Changes to a minibinder against a bacterial NERD domain-containing protein

An arginine stood in a loop of the target, a bacterial NERD domain-containing protein, and formed a salt bridge with an aspartate of the starting design. That design was a helical minibinder of 74 residues, which met the target through its second and third helices and the loop between them. All structures and all shifts in binding described here came from computation, and none was checked by experiment.

Target sequence: MFDIETTMRELSRDRPLFHSEADFQHALAWRIHKAMPDCGVRLEYRPFSDQRMYVDLWLAGYGVAVELKYRTRMFTHMHDGESFALRNQAANPVQRYEYLKDIQRLERLSGLPEARAGFAILLTNDDLYWKEPETAYDQTIDSALRLHEGQRLEGKMAWSERASAGTRKGREPPILLSGSYKARWRNYAAINGQPFGEFRYLAIRTDFGIKR

Starting binder sequence: GFEEQARRIERQIEKASEYARLRELNEQLGKLKDAMDREALLSGDYDRMIKEMGPLFDEVFEKLQAAMLRAMAQ

Computed backbone of the complex, before any changes:
């Protein structure tokens, strides 16, 4: 069985942060390949011949699909002589919706005989994803889309009716999850007391069971 | 409002050369952006507010990051 927690822990020792989501994706793929050379790691894999659906990583030896998101607050750091200049990505409600959509997309893999599990990973240094919101945030347009520690992700998850048409554009449908998942954020890396130097990840697993 | 406060931080960035001071300004700018985002999330018109204010904040963040990189290179 693929062990995402061990994989991420080992990756964090070599790569506590990344230049981009593509950097994260390739670094993770390379790490998995090094650990299991016969795995058959595929990037941007299209599991259904009749659908335009791509997953970020396909781990053929495990029957595992992985969807990745890397979202950052501005962070400027020198690590082992290499400079990192992470941008401030401020679209949290959009990113929450898109992450939940990743989970929903992975649930579709229950229809793929060779698929055994999926992982939707969100790696971030933005604590607004994992900290429980202040009471004032209970009335935000994305209050039903929260990913904070302990949040149950299940069923119909939709924008507030107060969200404008412009805000919803391209993301109108509610997210409909068939499974029920609990958000458990894991430490990834901590960079010396700097603002936004704490990186954590969420990894929601979709299990499809043993197929016959 | 948010524009005036962001421009005030921008001017402080232009005068700062020490990494410790730039870190303080980074924290201040981050908090100001969070306050603006909160207002947008509560108003229901997030997209419009981000379109109106986003470019300004991006500009100030870019100036700050460039200054921080220069300070780190010393």
């Amino acid at each position: 069985m693929f062990d995402i927690e061990t994989t991420m822990r080992e990756l964090s020792r070599d790569r506590p942060l990344f230049h981009s989501e593509a950097d994260f994706q390739h670094a993770l793929a390379w790490r998995i390949h090094k650990a299991m050379p016969d795995c058959g790691v595929r990037l941007e894999y299209r599991p259904f011949s009749d659908q335009r659906m791509y997953v970020d990583l396909w781990l053929a030896g495990y029957g595992v699909a992985v969807e990745l998101k890397y979202r950052t607050r501005m962070f400027t750091h020198m690590h082992d002589g290499e400079s990192f200049a992470l941008r401030n990505q401020a679209a949290n409600p959009v990113q929450r919706y898109e992450y939940l959509k990743d989970i929903q997309r992975l649930e579709r893999l229950s229809g793929l005989p060779e698929a055994r599990a999926g992982f939707a990973i969100l790696l971030t240094n933005d604590d607004l994803y994992w900290k429980e919101p202040e009471t004032a945030y209970d009335q935000t347009i994305d209050s039903a889309l929260r990913l904070h520690e302990g949040q149950r992700l299940e069923g119909k998850m939709a924008w507030s009716e107060r969200a404008s048409a412009g805000t919803r554009k391209g993301r109108e449908p509610p997210i409909l999850l068939s499974g029920s998942y609990k958000a458990r954020w894991r430490n990834y890396a901590a960079i010396n007391g700097q603002p936004f130097g704490e990186f954590r990840y969420l990894a929601i697993r979709t299990d499809f069971g043993i197929k016959r | 409002g948010f524009e005036e406060q962001a421009r005030r931080i921008e001017r402080q960035i232009e005068k700062a050369s020490e990494y410790a001071r730039l870190r303080e300004l980074n924290e201040q700018l981050g908090k100001l952006k969070d306050a603006m985002d909160r207002e947008a999330l509560l108003s229901g018109d997030y997209d419009r507010m981000i379109k109106e204010m986003g470019p300004l904040f991006d500009e100030v963040f870019e100036k700050l990051q460039a200054a921080m990189l220069r300070a780190m290179a010393q």

At each step a script made one change to the baseline, meaning the best design up to that point, and the variant was compared with that baseline.

Step 1. G30S added a side chain at Gly30 in the binder's second helix, whose backbone hydrogen-bonded to the target's Arg73. On a quick pass, the change was predicted to help binding. Ser30 kept that bond and rested against the target's Phe196. Elsewhere, binder Asn26 gained a hydrogen bond to the backbone of target Met74 and binder Leu69 reached target Ala85, while binder Tyr19 lost its bond to target Gln194. A small side chain probably filled space beside the aromatic ring, and it may also have steadied the helix. G30S entered the baseline.

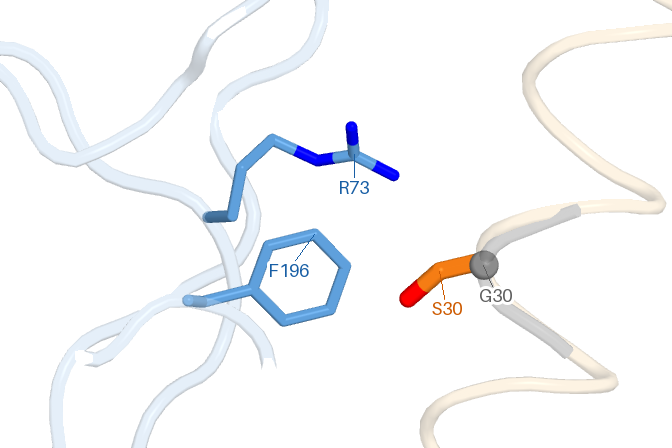
G30S beside the target's Arg73 and Phe196, with the old residue in gray, the new one in orange and target residues in blue. Each close-up shows one of several predicted models, with close polar atoms joined by dashes; the text counts only contacts that most of the models share.

Step 2. D34E lengthened Asp34, the residue of the binder's second helix that formed the salt bridge with the target's Arg73. With D34E, the binder was expected to bind less tightly. Glu34 still made the bridge, so the contacts did not explain the result. Possibly the longer, more flexible side chain paid more to hold the same pairing. Aspartate stayed.

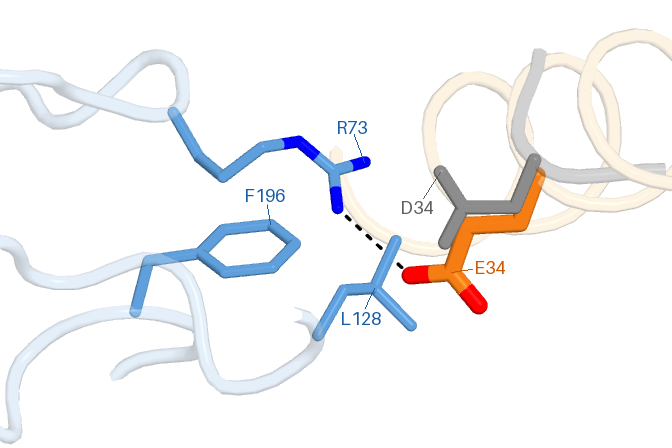
D34E with the target's Arg73, Leu128 and Phe196.

Step 3. R38H replaced Arg38 in the binder's second helix, which had paired with the target's Glu134 in the starting design but had no steady partner in the baseline. The computed verdict was that the change was inconsequential. His38 only grazed the target's Thr140, and new contacts from binder Asn26, Asp34 and Leu41 brought no evident benefit. The position seemed to contribute little, and the baseline kept arginine.

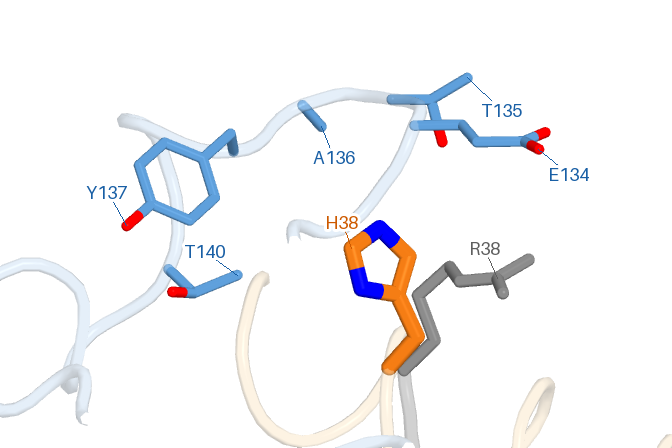
R38H near the target's Glu134, Tyr137 and Thr140.

Step 4. D34Q put a neutral amide in place of binder Asp34, the partner of the target's Arg73. The change was predicted to diminish affinity. Gln34 merely brushed target Arg73 and Phe196. Binder Tyr19 and Asn26 also lost their hydrogen bonds to the target backbone, though binder Arg38 and Leu42 reached target Tyr137. Losing the salt bridge was a likely cost, but since glutamate had also fallen short, side-chain length probably mattered as well as charge. The change was dropped.

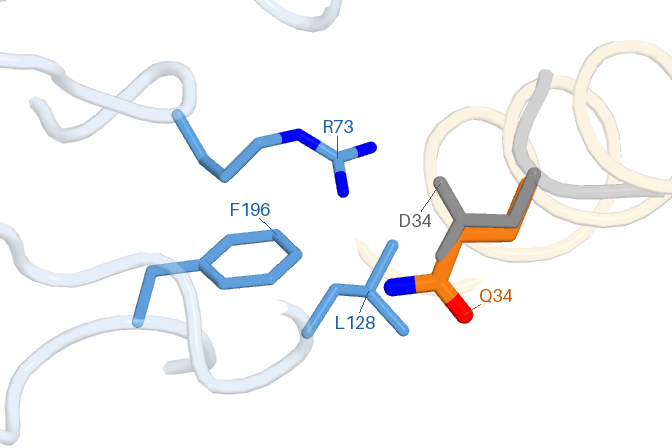
D34Q with the target's Arg73, Leu128 and Phe196.

Step 5. Y46Q removed the ring of Tyr46, at the start of the binder's third helix. Tyr46 lay against the target's Pro93, Ile141 and Thr167, and its backbone hydrogen-bonded to Thr167. A first look at the prediction suggested that binding suffered. Gln46 touched target Ile141 and Ser164 but left Pro93 and lost the backbone bond. Binder Gly44 and Asp47 lost backbone bonds to target Ser164 and Thr167, respectively. A polar side chain probably suited this nonpolar patch poorly and unsettled the adjoining loop. Tyrosine was retained.

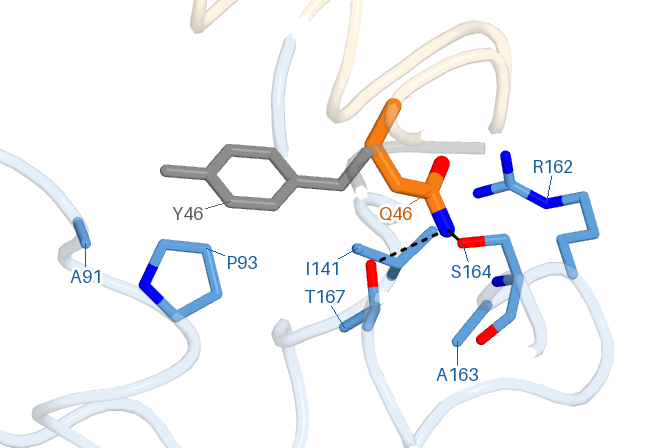
Y46Q among the target's Pro93, Ile141, Ser164 and Thr167.

Step 6. D45N took the charge off Asp45, a binder loop residue that hydrogen-bonded to the target's Ser164. The variant was expected to bind about as tightly as the baseline. Asn45 lost the bond and made only glancing contact with target Ser164 and Thr167. The bond was apparently worth little, as is common where water can supply an alternative partner. The baseline did not change.

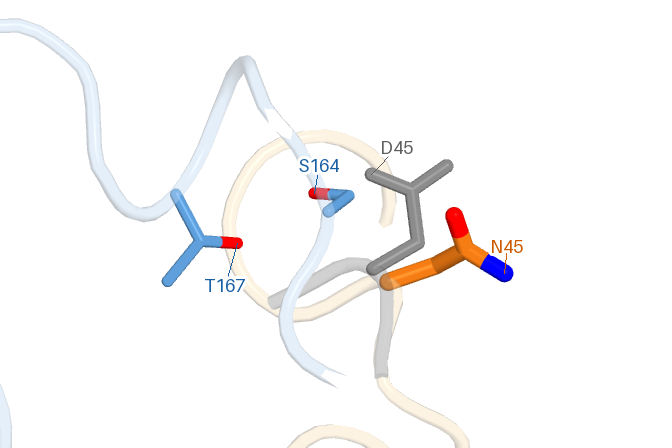
D45N next to the target's Ser164 and Thr167.

Step 7. L42F enlarged Leu42, near the end of the binder's second helix, which leaned on the target's Gln139 and Thr140 and made a backbone hydrogen bond to its Arg162. The variant came out of the calculation as detrimental. Phe42 kept all of these and also reached target Ala136 and Tyr137, so the contacts offered no explanation. The rigid ring may have been awkward to accommodate against this target loop. Leucine remained.

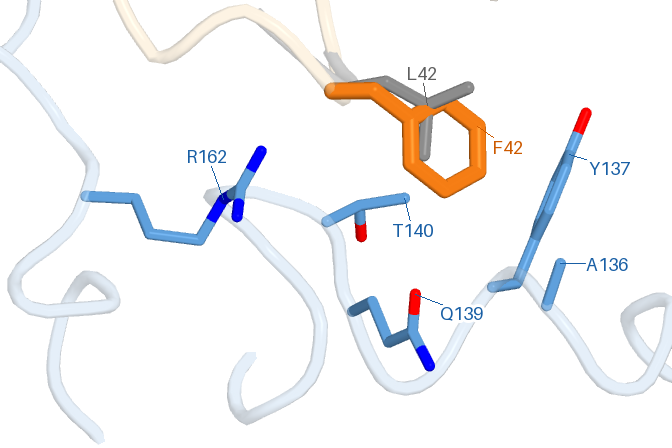
L42F with the target's Ala136, Tyr137, Gln139, Thr140 and Arg162.

Step 8. L64I moved the branch point of Leu64, which sat in the binder's third helix against the target's Met74. The model suggested that affinity was left intact. Ile64 held the same contact, while binder Tyr19 regained its bond to target Gln194 and binder Leu41 touched target Asp142. The flexible methionine could presumably adapt to either hydrophobic shape. The change was not adopted.

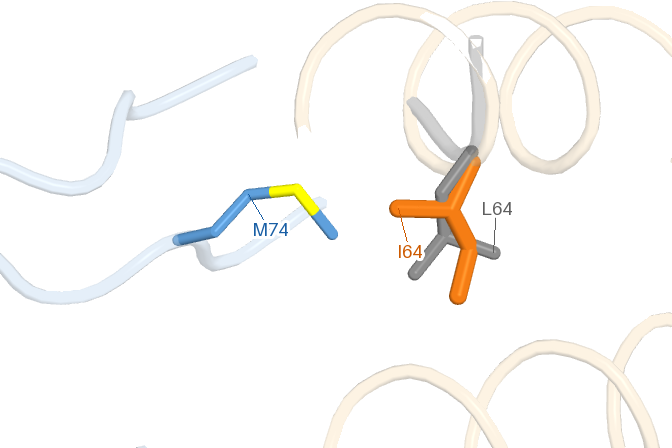
L64I against the target's Met74.

Step 9. D34T placed a short, branched, uncharged residue where binder Asp34 paired with the target's Arg73. On a quick pass, it was predicted to hurt binding. Thr34 touched target Leu128 and the salt bridge disappeared, a trade that the return of the bond from binder Tyr19 to target Gln194 did not offset. Together with the glutamate and glutamine variants, this suggested that the site preferred a side chain both short and negative. Asp34 stayed.

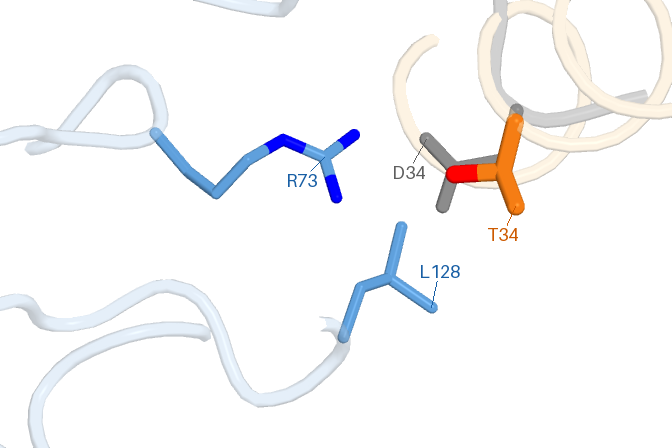
D34T with the target's Arg73 and Leu128.

Step 10. N26D turned Asn26 of the binder's second helix into an acid. The asparagine lay against the target's Met74 and hydrogen-bonded to its backbone. With N26D, binding was expected to be about as tight as before. Asp26, which lacks the amide's hydrogen-bond donor, lost the bond and scarcely reached the methionine. That interaction therefore looked dispensable, although asparagine remained in the baseline.

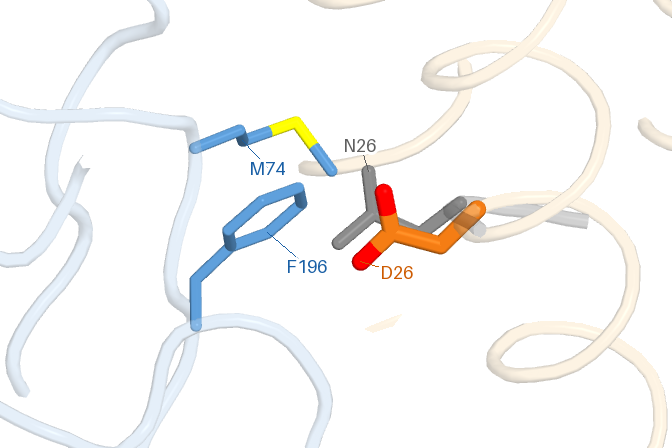
N26D near the target's Met74 and Phe196.

Step 11. Y46L put an aliphatic side chain in place of binder Tyr46, which contacted the target's Pro93, Ile141 and Thr167. The predicted effect was negligible. Leu46 kept the contact with Pro93 and the backbone bond to Thr167, both of which glutamine had lost, and binder Asn26, Glu27 and Leu41 picked up contacts elsewhere. The position seemed to need nonpolar cover for the proline more than it needed a ring or a hydroxyl. Tyrosine was left in place.

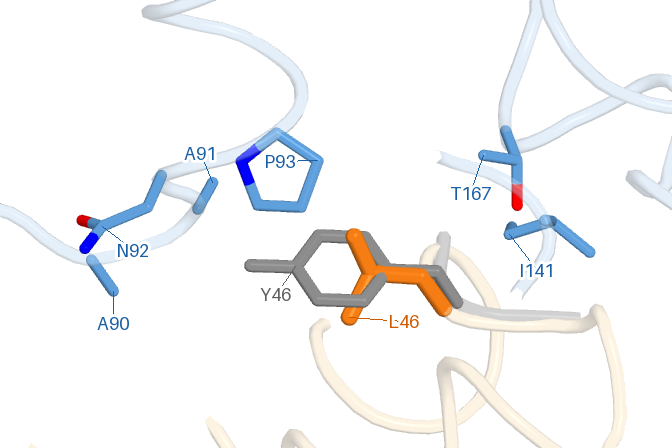
Y46L with the target's Pro93, Ile141 and Thr167.

Step 12. D37Q replaced Asp37, a residue of the binder's second helix with no steady target contact, with a longer, neutral amide. The change was predicted to enhance affinity. Gln37 settled against the target's Asn92 and hydrogen-bonded to both its side chain and its backbone. Binder Asn26 and Glu27 gained contacts with target Phe196 and Pro195, respectively, and binder Arg38 paired again with target Glu134. Extra reach and an amide able to both donate and accept hydrogen bonds probably let an idle position join the interface. D37Q was carried forward alongside G30S.

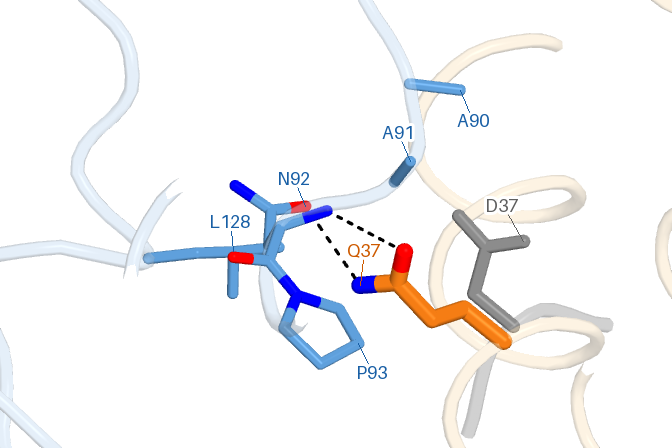
D37Q with the target's Ala91, Asn92, Pro93 and Leu128.

Step 13. F61Y added a hydroxyl to Phe61, whose ring extended from the binder's third helix to the target's Met74 and Asn88. A first look at the prediction showed it to be binding-neutral. Tyr61 met the same residues and formed no new hydrogen bond. The ring presumably did the work in both cases, and the baseline kept phenylalanine.

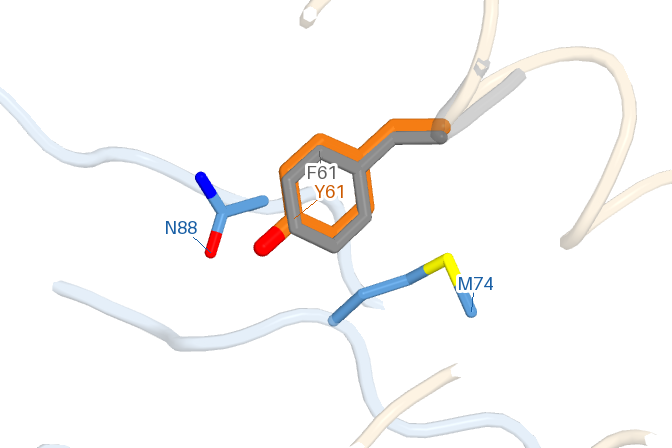
F61Y against the target's Met74 and Asn88.

Step 14. D47A trimmed Asp47, early in the binder's third helix, which touched the target's Gly166 and Thr167 and hydrogen-bonded to Thr167 through its backbone. The trimmed binder was expected to hold on about as tightly. Ala47 preserved all of this, and binder Gly44 added a backbone bond to target Ser164. The position of the main chain seemed to matter here more than the carboxylate. The change was not taken up.

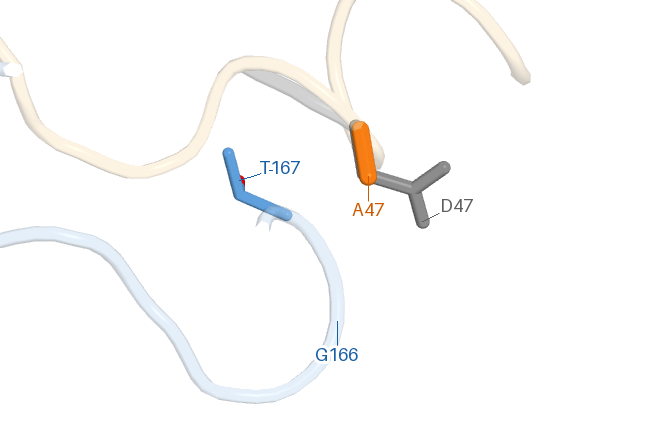
D47A beside the target's Gly166 and Thr167.

Step 15. R38E reversed the charge of binder Arg38, which in this baseline formed a salt bridge with the target's Glu134. The computed verdict was that it made little difference. Glu38 gave up the bridge and hydrogen-bonded to target Thr135. As histidine had also been tolerated, this intermittent pairing probably counted for much less than the one at target Arg73. Arginine stayed.

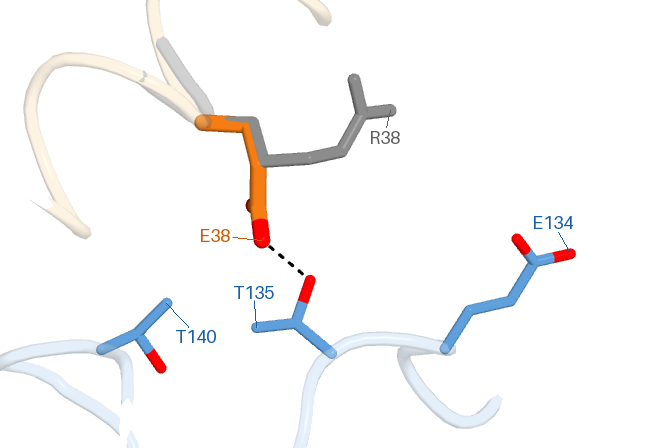
R38E near the target's Glu134, Thr135 and Thr140.

Step 16. F61L exchanged the ring of binder Phe61, which rested on the target's Met74 and Asn88, for a smaller aliphatic group. In the model, the change lowered affinity. Leu61 still touched both residues, and the only contact lost was between binder Asn26 and target Phe196, so the contacts said little about the cause. Given the tolerance for tyrosine, a broad aromatic face probably fitted the methionine better. The change was discarded.

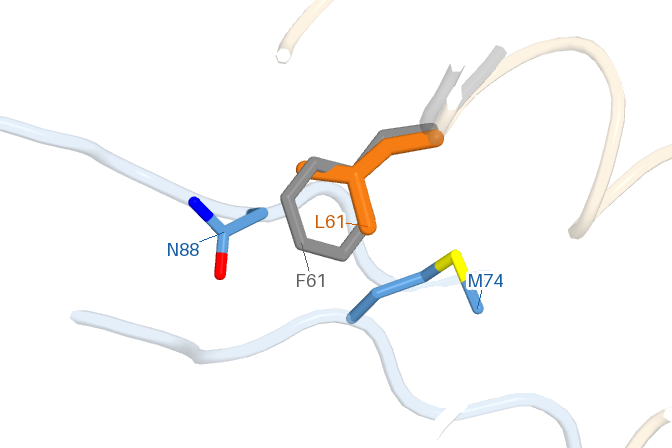
F61L against the target's Met74 and Asn88.

Step 17. L41E put a charge at Leu41 in the binder's second helix. The leucine nestled among the target's Pro93, Thr140, Ile141 and Asp142 and shared a backbone-to-backbone hydrogen bond with Ile141. On a quick pass, the change was predicted to weaken binding. Glu41 kept that bond and still met Pro93 and Thr140, but it no longer lay against Ile141 and brought its charge close to Asp142. Binder Gly44 and Tyr46 gained contacts, whereas binder Asn26 and Gln37 lost hydrogen bonds to the target backbone. Repulsion and poorer hydrophobic contact were the likely causes. Leucine was retained.

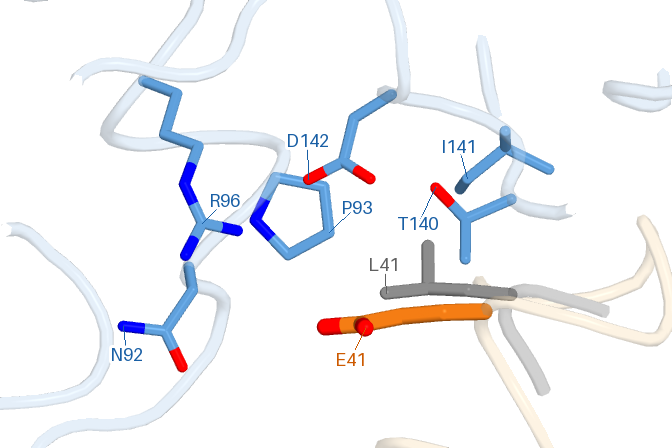
L41E among the target's Pro93, Thr140, Ile141 and Asp142.

Step 18. S30A removed the hydroxyl from binder Ser30, which rested against the target's Phe196. With S30A, the binder was expected to bind about as tightly. Ala30 held the same contact, suggesting that the earlier predicted gain over glycine came from having a small side chain and did not depend on the hydroxyl. Serine stayed.

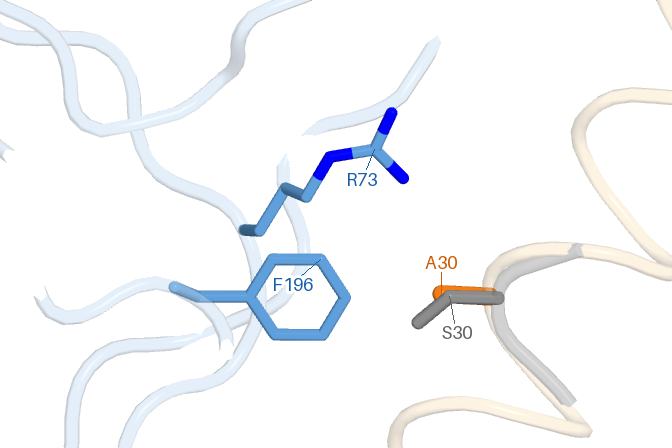
S30A beside the target's Arg73 and Phe196.

The best design overall was the baseline established in step 12, carrying G30S and D37Q. It was predicted to bind far better than the starting design, and its interface was modelled with confidence.

Final binder sequence: GFEEQARRIERQIEKASEYARLRELNEQLSKLKDAMQREALLSGDYDRMIKEMGPLFDEVFEKLQAAMLRAMAQ

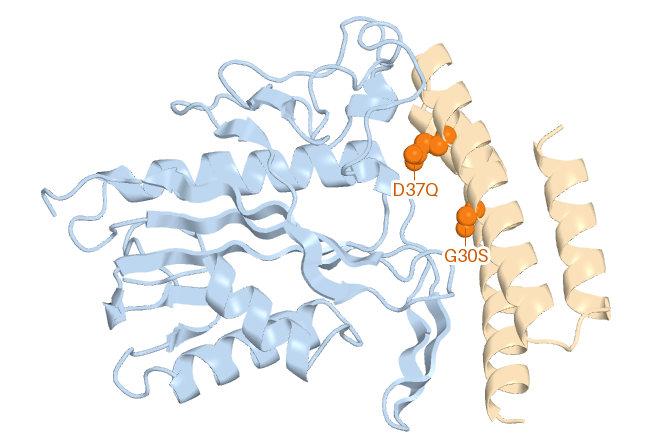
The whole final complex, with the target in pale blue, the binder in pale orange and the side chains changed by G30S and D37Q as orange spheres.

Along the binder's second helix, the predictions favored a small side chain, serine or alanine, at position 30 against the target's Phe196, aspartate at 34 opposite its Arg73, and glutamine at 37 to hydrogen-bond with its Asn92. Around the target's Pro93 and the loop from Gln139 to Asp142, they favored leucine at binder positions 41 and 42 and a hydrophobic residue, tyrosine or leucine, at 46. The target's Met74 was best served by an aromatic ring at binder position 61, with leucine or isoleucine at 64.

Binder positions 26, 38, 45 and 47 tolerated the changes tried, even where a hydrogen bond or salt bridge was lost. Binder Tyr19, Arg23, Gln65, Met68, Leu69 and Met72 also met the target, mostly along its strand from Phe75 to Met78, but were never varied, so their importance remained unknown.

The predictions argued against glycine at binder position 30, a longer or uncharged residue at 34, an acid at 41 beside the target's Asp142, a bulky ring at 42, a polar amide at 46 and the loss of the ring at 61.